Variants of a minibinder against the formate dehydrogenase gamma subunit

The target came from the gamma subunit of a bacterial NAD-dependent formate dehydrogenase: MVERGLYEEISKLKSKKNALIPILHIIQERQGYIPEYTVDLLSSELNLSKAEVWGVITFYSDFRLKPPGKHIIKVCRSEACLAMGGRKVQEHIKCILGIDFGQTTHDGIFTLEGVYCFGNCACAPSVMVDGKLYGRAFPERIDMIMENILKKR

The starting design was a 71-residue minibinder: PKPVEDMSIDELEDVMGGLYQENAEMQREVERLEEAGSDPERIRRLKRRMRRNERIIFIHADYYKKKRGQQ

Here is the predicted structure of the unmutated complex.
Amino acid sequence: MVERGLYEEISKLKSKKNALIPILHIIQERQGYIPEYTVDLLSSELNLSKAEVWGVITFYSDFRLKPPGKHIIKVCRSEACLAMGGRKVQEHIKCILGIDFGQTTHDGIFTLEGVYCFGNCACAPSVMVDGKLYGRAFPERIDMIMENILKKR
Amino acid sequence: PKPVEDMSIDELEDVMGGLYQENAEMQREVERLEEAGSDPERIRRLKRRMRRNERIIFIHADYYKKKRGQQ
Repeated sequence: MVERGLYEEISKLKSKKNALIPILHIIQERQGYIPEYTVDLLSSELNLSKAEVWGVITFYSDFRLKPPGKHIIKVCRSEACLAMGGRKVQEHIKCILGIDFGQTTHDGIFTLEGVYCFGNCACAPSVMVDGKLYGRAFPERIDMIMENILKKR
Repeated sequence: PKPVEDMSIDELEDVMGGLYQENAEMQREVERLEEAGSDPERIRRLKRRMRRNERIIFIHADYYKKKRGQQ
């Protein structure tokens, strides 16, 4: 179901050329993810094929098709970050959480996502937690971030 | 060129839309070349450029979400 406020936002943007990406971000901000029923809505409202809408949702790493956990951890997977120790960061986070990219912990608290690049390679390795970017995020710093999140429960 | 953090909501939407269109065009060309079985070097260049655009879109989308949250 599309709430009235969301539909109004879509209506404002649909006159812009190539508005699909901004609209998908608005949907995900409001819903936490991209519900399947919105593919039909966007196809109709933007005069795009369903295949094109699905192609965008699946191509861009920012979008998710399932409700996320309470906290979202994004890890840079670029070659530059891997060279700066990003592989160790990825392995550490996967070990702590017991999940892989695209998965949510069994308790529903954390979702782990991979992204191509934060634009912060000079401060690699980088992670983003709930929209906040942390540079030089070596395992010890990650442990502190995770501990603070769990304390706030 | 204006720093991304100073861009308006409209400017961020325009940049994301333009890069999305560029990637859609490149994806169609990649598909054409792959079906024809030709020019693997051009395919690699197109894919690399598409990934660069994805990075730029991600950065702009991050600021877009933050600016929308301020309103």

The binder's two helices faced a target site combining nonpolar and aromatic residues (Ile21, Pro22, Val56, Phe59, Tyr60, and Val115 to Phe118) with polar and charged ones, including Glu9, Lys16, Ser61 and Asp62. All structures and effects on binding were computed, not measured. Each step mutated the parent, meaning the best binder so far.

1. N23F and F58Y replaced Asn23, which hydrogen-bonded to target Tyr60, and Phe58, which lay against target Asp62, Val115, Cys117 and Phe118. The pair greatly strengthened predicted binding and was carried forward. Binder Phe23 met target Val56, Phe59 and Tyr60, Tyr58 retained the Asp62 and Val115 contacts, and binder Lys65 gained a salt bridge to Asp62. Covering the nonpolar patch plausibly helped, although neither mutation was tested alone.

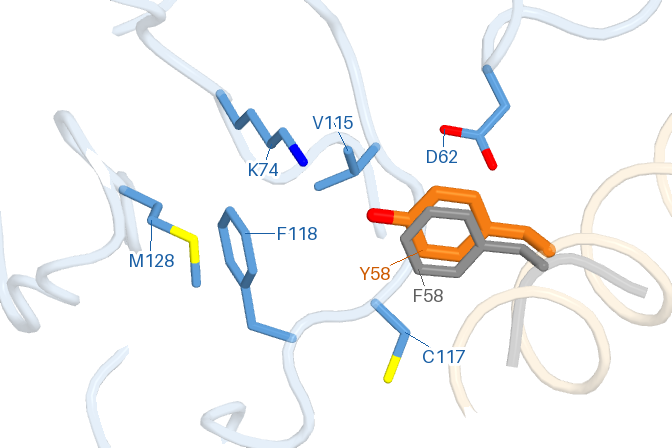
F58Y among target Asp62, Val115, Cys117 and Phe118, with the old side chain gray, the new one orange and target residues blue. In every panel, a dashed line is a polar contact in that particular model; the text follows the consensus of the predictions, so the two can differ.

2. F23I and R68N altered the ring on that patch and Arg68, which formed salt bridges with target Glu9 and Glu29. In the prediction, they seemed to hurt binding severely, and the parent stood. No reliable binding arrangement emerged, so the loss of aromatic packing and charge pairing was only a possible explanation.

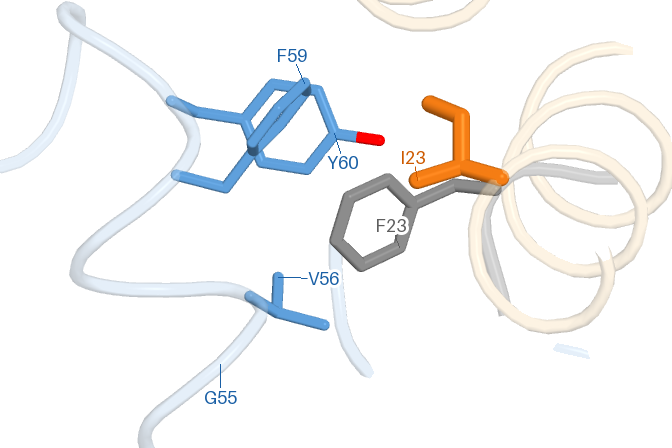
F23I beside target Gly55, Val56, Phe59 and Tyr60.

3. M16W and Y20T enlarged Met16, which touched target Pro22, and shortened Tyr20, which covered target Asn18, Leu20, Ile21 and Val56. The binder ended up with far worse predicted binding, and both were discarded. It could not be placed with confidence; tryptophan may have crowded the interface, or threonine left it underfilled.

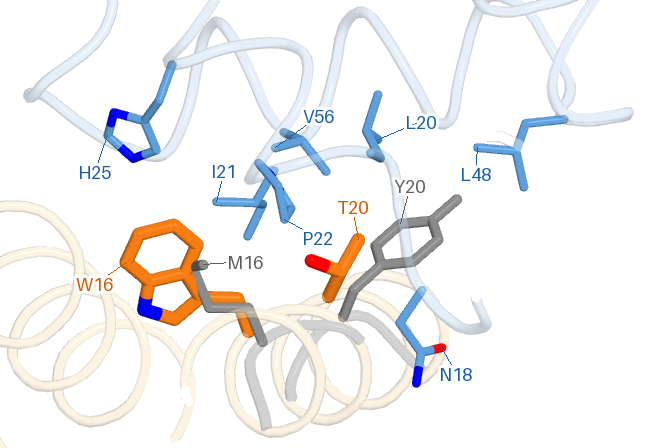
Y20T and M16W near target Asn18, Leu20, Ile21, Pro22 and Val56.

4. F23N and E54R removed the Phe23 ring from its patch and reversed the charge of Glu54, which hydrogen-bonded to the backbone and side chain of target Ser61. The variant's modelled binding fell far below the parent's, and it was dropped. Its position was uncertain, but arginine's side chain would be unable to replace glutamate as a hydrogen-bond acceptor.

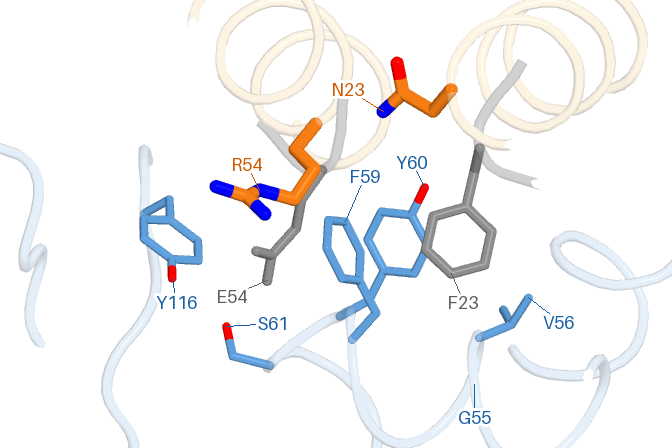
E54R and F23N near target Val56, Phe59, Tyr60 and Ser61.

5. Q21H and E54Q changed the binder's hydrogen-bond partners for target Asn18 and Ser61, respectively. As far as predicted binding went, the pair was highly detrimental and was not kept. No dependable complex was obtained. Glutamine preserves glutamate's shape, so the charge may have mattered, although His21 could also have been responsible.

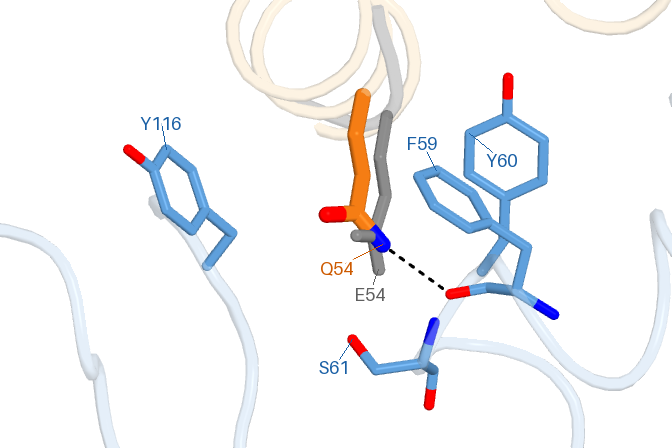
E54Q beside target Phe59, Tyr60, Ser61 and Tyr116.

6. L19Y and R51V replaced Leu19, which grazed target Tyr60, and Arg51, which only brushed target Phe59 and Tyr116. These mutations weakened predicted binding, and the parent remained. Binder Val51 rested on target Tyr116, while Tyr19 of the binder found no stable partner. The contacts did not explain the decline.

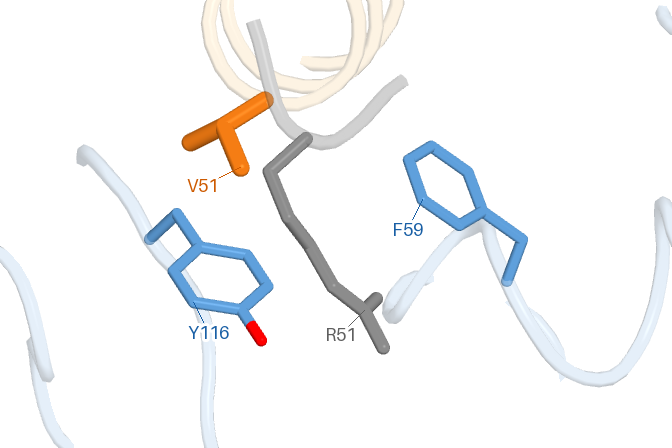
R51V beside target Phe59 and Tyr116.

7. G17S and R51Y changed Gly17, in marginal contact with target Lys17 and Asn18, and the lightly engaged Arg51. They seemed neutral for computed binding and were not adopted. Binder Ser17 hydrogen-bonded to the backbone of target Asn18, and binder Tyr51 lay against target Phe59 and Tyr116. The added contacts perhaps repaid only the cost of displacing water.

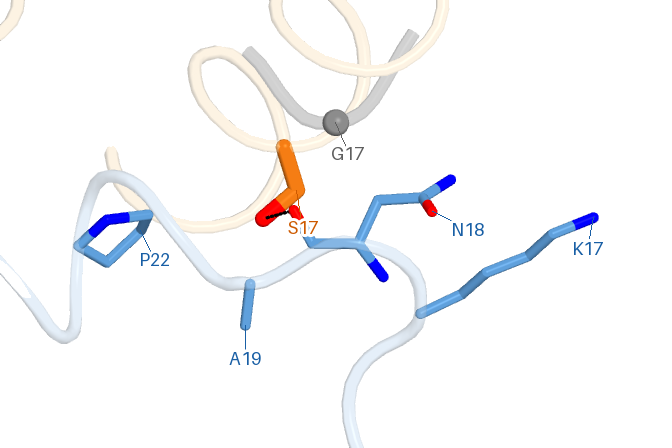
G17S near target Lys17, Asn18, Ala19 and Pro22.

8. D14P and R51Q replaced Asp14, a salt-bridge partner of target Lys16, and Arg51 beside target Phe59 and Tyr116. Predicted binding ended up much worse, with no trustworthy placement, and the parent was retained. Proline was the likelier cause, since it lacks the backbone amide hydrogen that would support the binder's first helix.

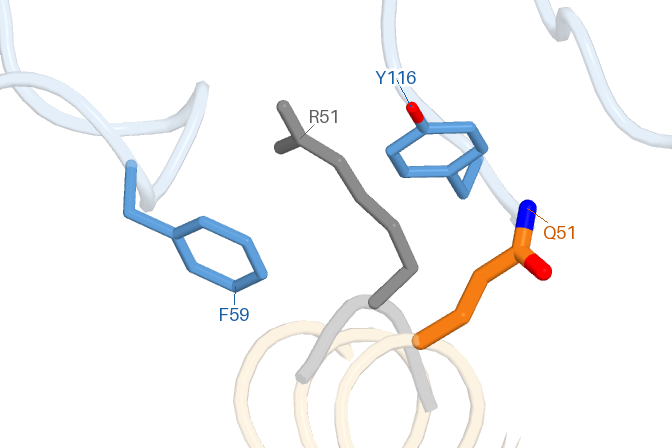
R51Q beside target Phe59 and Tyr116.

9. R51W and R68W replaced the peripheral Arg51 and the Arg68 that paired with target Glu9 and Glu29. The variant greatly underperformed the parent in modelled binding and was set aside. The binder sat differently: its Trp51 made no lasting contact, while its Trp68 touched target Pro22, His25 and Ile26 and hydrogen-bonded to Glu29. This packing may not have compensated for the lost salt bridges.

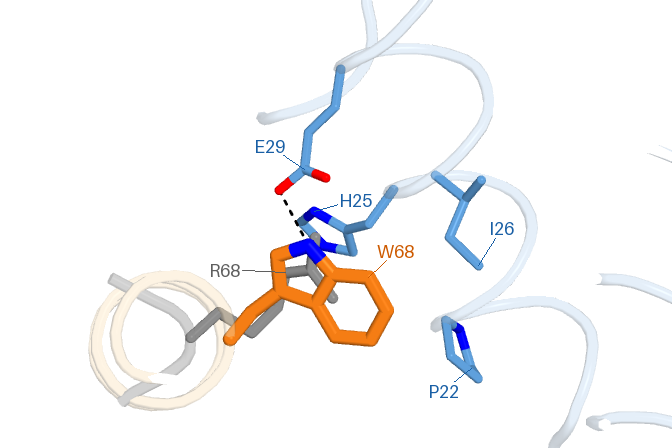
R68W near target Pro22, His25, Ile26 and Glu29, with the old binder laid onto the new pose.

10. I57A and G69A changed Ile57, which contacted target Ile21 and Tyr60, and Gly69, which had no consistent target partner. For predicted binding the pair was beneficial, and the variant became the parent. Binder Ala57 still touched Tyr60 and binder Phe23 reached target Gly55, although binder Glu13 lost its salt bridge to target Lys16. A smaller residue at 57 may have allowed closer seating, and either alanine could have stabilized the helix.

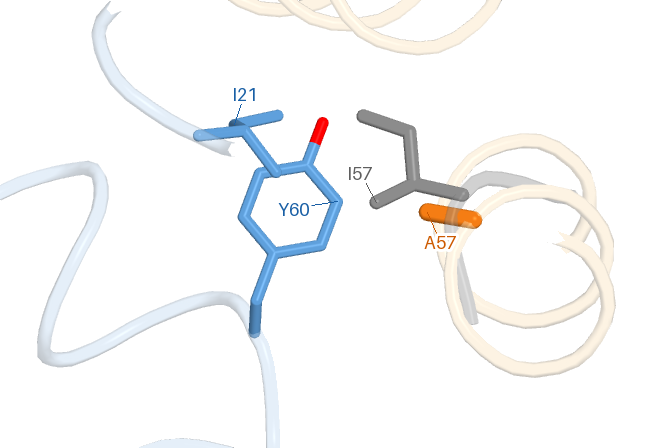
I57A beside target Ile21 and Tyr60.

11. Q21R and V30A replaced Gln21, hydrogen-bonded to target Asn18, and Val30, which lacked a regular target contact. They left predicted binding about as it was, and the parent stayed. Binder Arg21 merely grazed Asn18, suggesting that the hydrogen bond contributed little and, indirectly, that E54Q had been the costlier mutation in step 5.

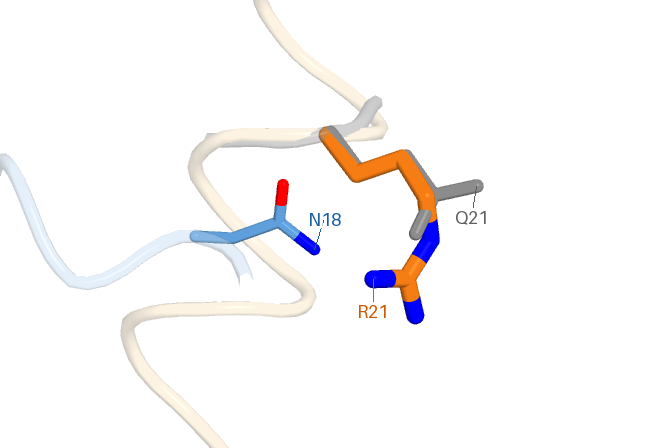
Q21R beside target Asn18.

12. E54Y and A57I replaced the glutamate bonded to target Ser61 and restored isoleucine beside target Tyr60. The pair appeared to hurt computed binding badly and was rejected. Binder Tyr54 hydrogen-bonded to the Ser61 side chain but not its backbone, Ile57 still touched Tyr60, and binder Phe23 lost contact with target Gly55. Both the missing bond and the added bulk could have contributed.

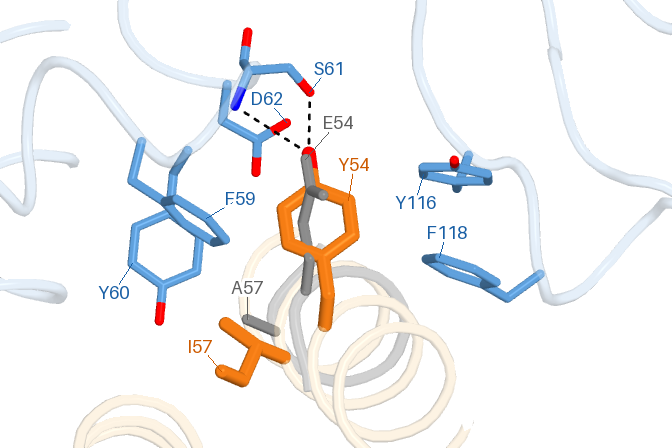
E54Y and A57I near target Phe59, Tyr60, Ser61 and Tyr116.

13. F23M and Y58Q removed two rings: Phe23 on target Gly55, Val56, Phe59 and Tyr60, and Tyr58 on target Asp62, Val115, Cys117 and Phe118. The binder was predicted to bind far worse, and neither was kept. Its Met23 retained only Tyr60, while its Gln58 touched Val115 and hydrogen-bonded to target Asp62 and the Tyr116 backbone. Flexible side chains apparently could not replace broad aromatic surfaces.

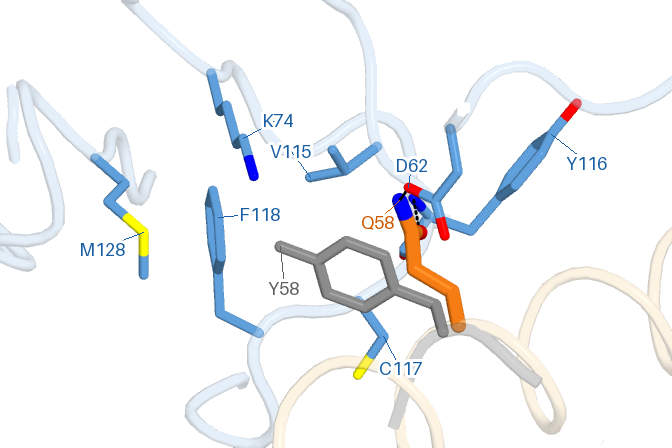
Y58Q among target Asp62, Val115, Tyr116, Cys117 and Phe118.

14. M26L and A61H changed Met26, which had no persistent target contact, and Ala61, which rested on target His25. The variant's predicted binding fell short of the parent's, and it was dropped. Binder His61 hydrogen-bonded to His25 and reached target Tyr60 and Asp62, but the binder shifted, rearranging its salt bridges to target Lys16. The larger side chain may have displaced it.

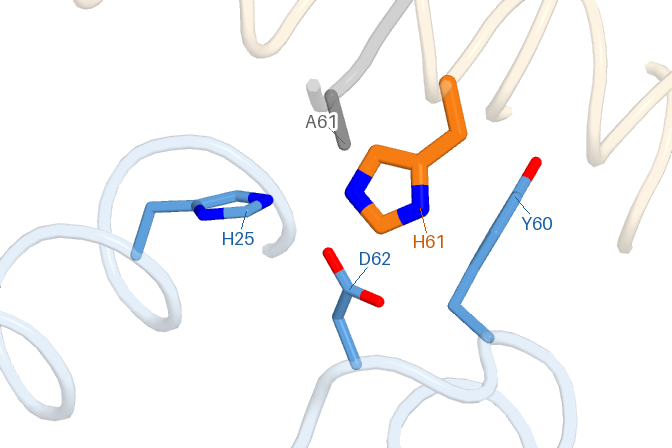
A61H beside target His25, Tyr60 and Asp62.

15. R51Y and Y64E replaced Arg51, loosely touching target Phe59 and Tyr116, and Tyr64, which lay on target Pro22 and His25. In terms of modelled binding they were strongly detrimental, and the parent stood. No convincing arrangement was found. Because R51Y had been tolerated in step 7, exchanging the Tyr64 ring for a charge was the more probable cause.

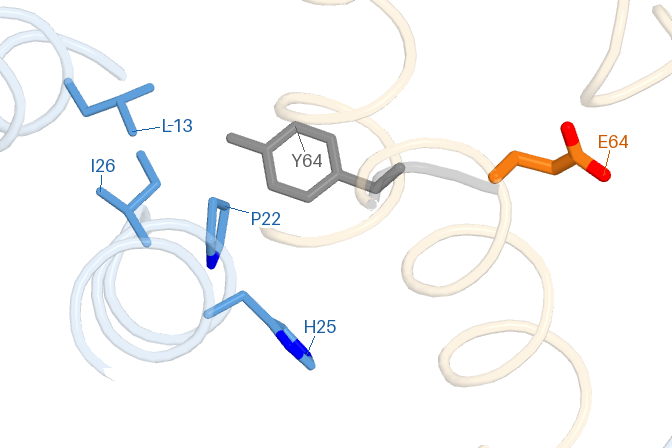
Y64E near target Leu13, Pro22, His25 and Ile26, with the variant laid onto the earlier design's pose.

16. D10R and A57R replaced Asp10, salt-bridged to target Lys16, and Ala57, against target Tyr60. The mutations sharply weakened predicted binding and were discarded. Binder Arg10 sat near the like-charged Lys16, and although binder Arg57 paired with target Asp62, binder Met16 lost contact with target Ile21 and Pro22. Repulsion, crowding or both probably outweighed the new salt bridge.

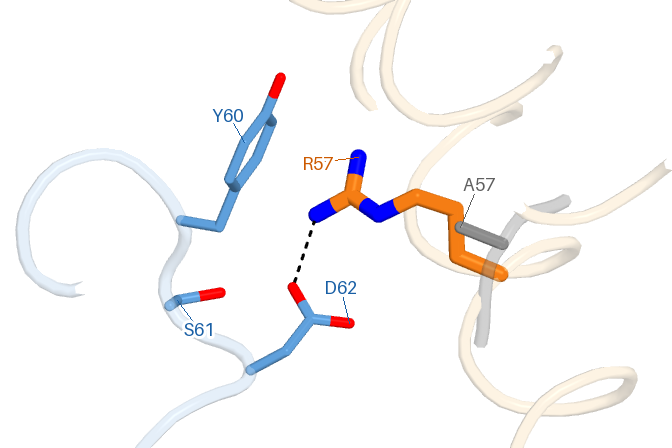
A57R beside target Tyr60, Ser61 and Asp62.

The best design, from step 10, carried N23F, I57A, F58Y and G69A and ranked far above the start in predicted binding: PKPVEDMSIDELEDVMGGLYQEFAEMQREVERLEEAGSDPERIRRLKRRMRRNERIAYIHADYYKKKRAQQ

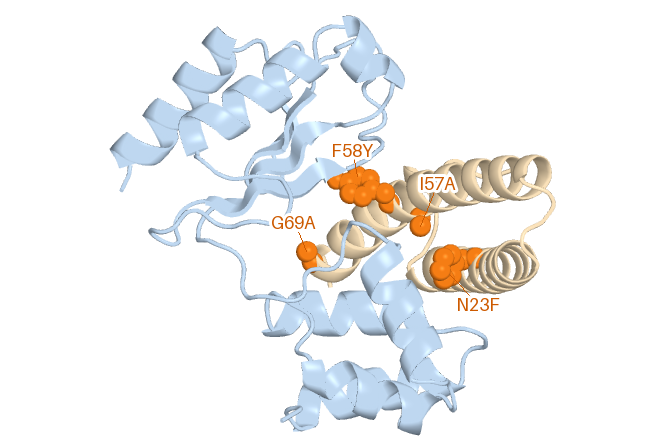
The final complex, with the target pale blue, the binder pale orange and side chains differing from the start as orange spheres.

Because mutations came in pairs, the preferences of single positions remained inferences. The predictions favored aromatic binder residues at 20, over target Ile21 and Val56; at 23, against target Phe59 and Tyr60; at 58, beside target Val115; and at 64, on target Pro22 and His25. They also favored glutamate at 54 for target Ser61, small side chains at 57 and 61, acidic residues at 10 and 14 facing target Lys16, and arginine at 68 facing target Glu9 and Glu29. Binder positions 17, 21 and 51 tolerated some changes without gain. The predictions disfavored variants that removed the rings, replaced Glu54, enlarged the small residues, gave up charge pairing at 10 or 68, or put proline within a helix, even where new contacts formed.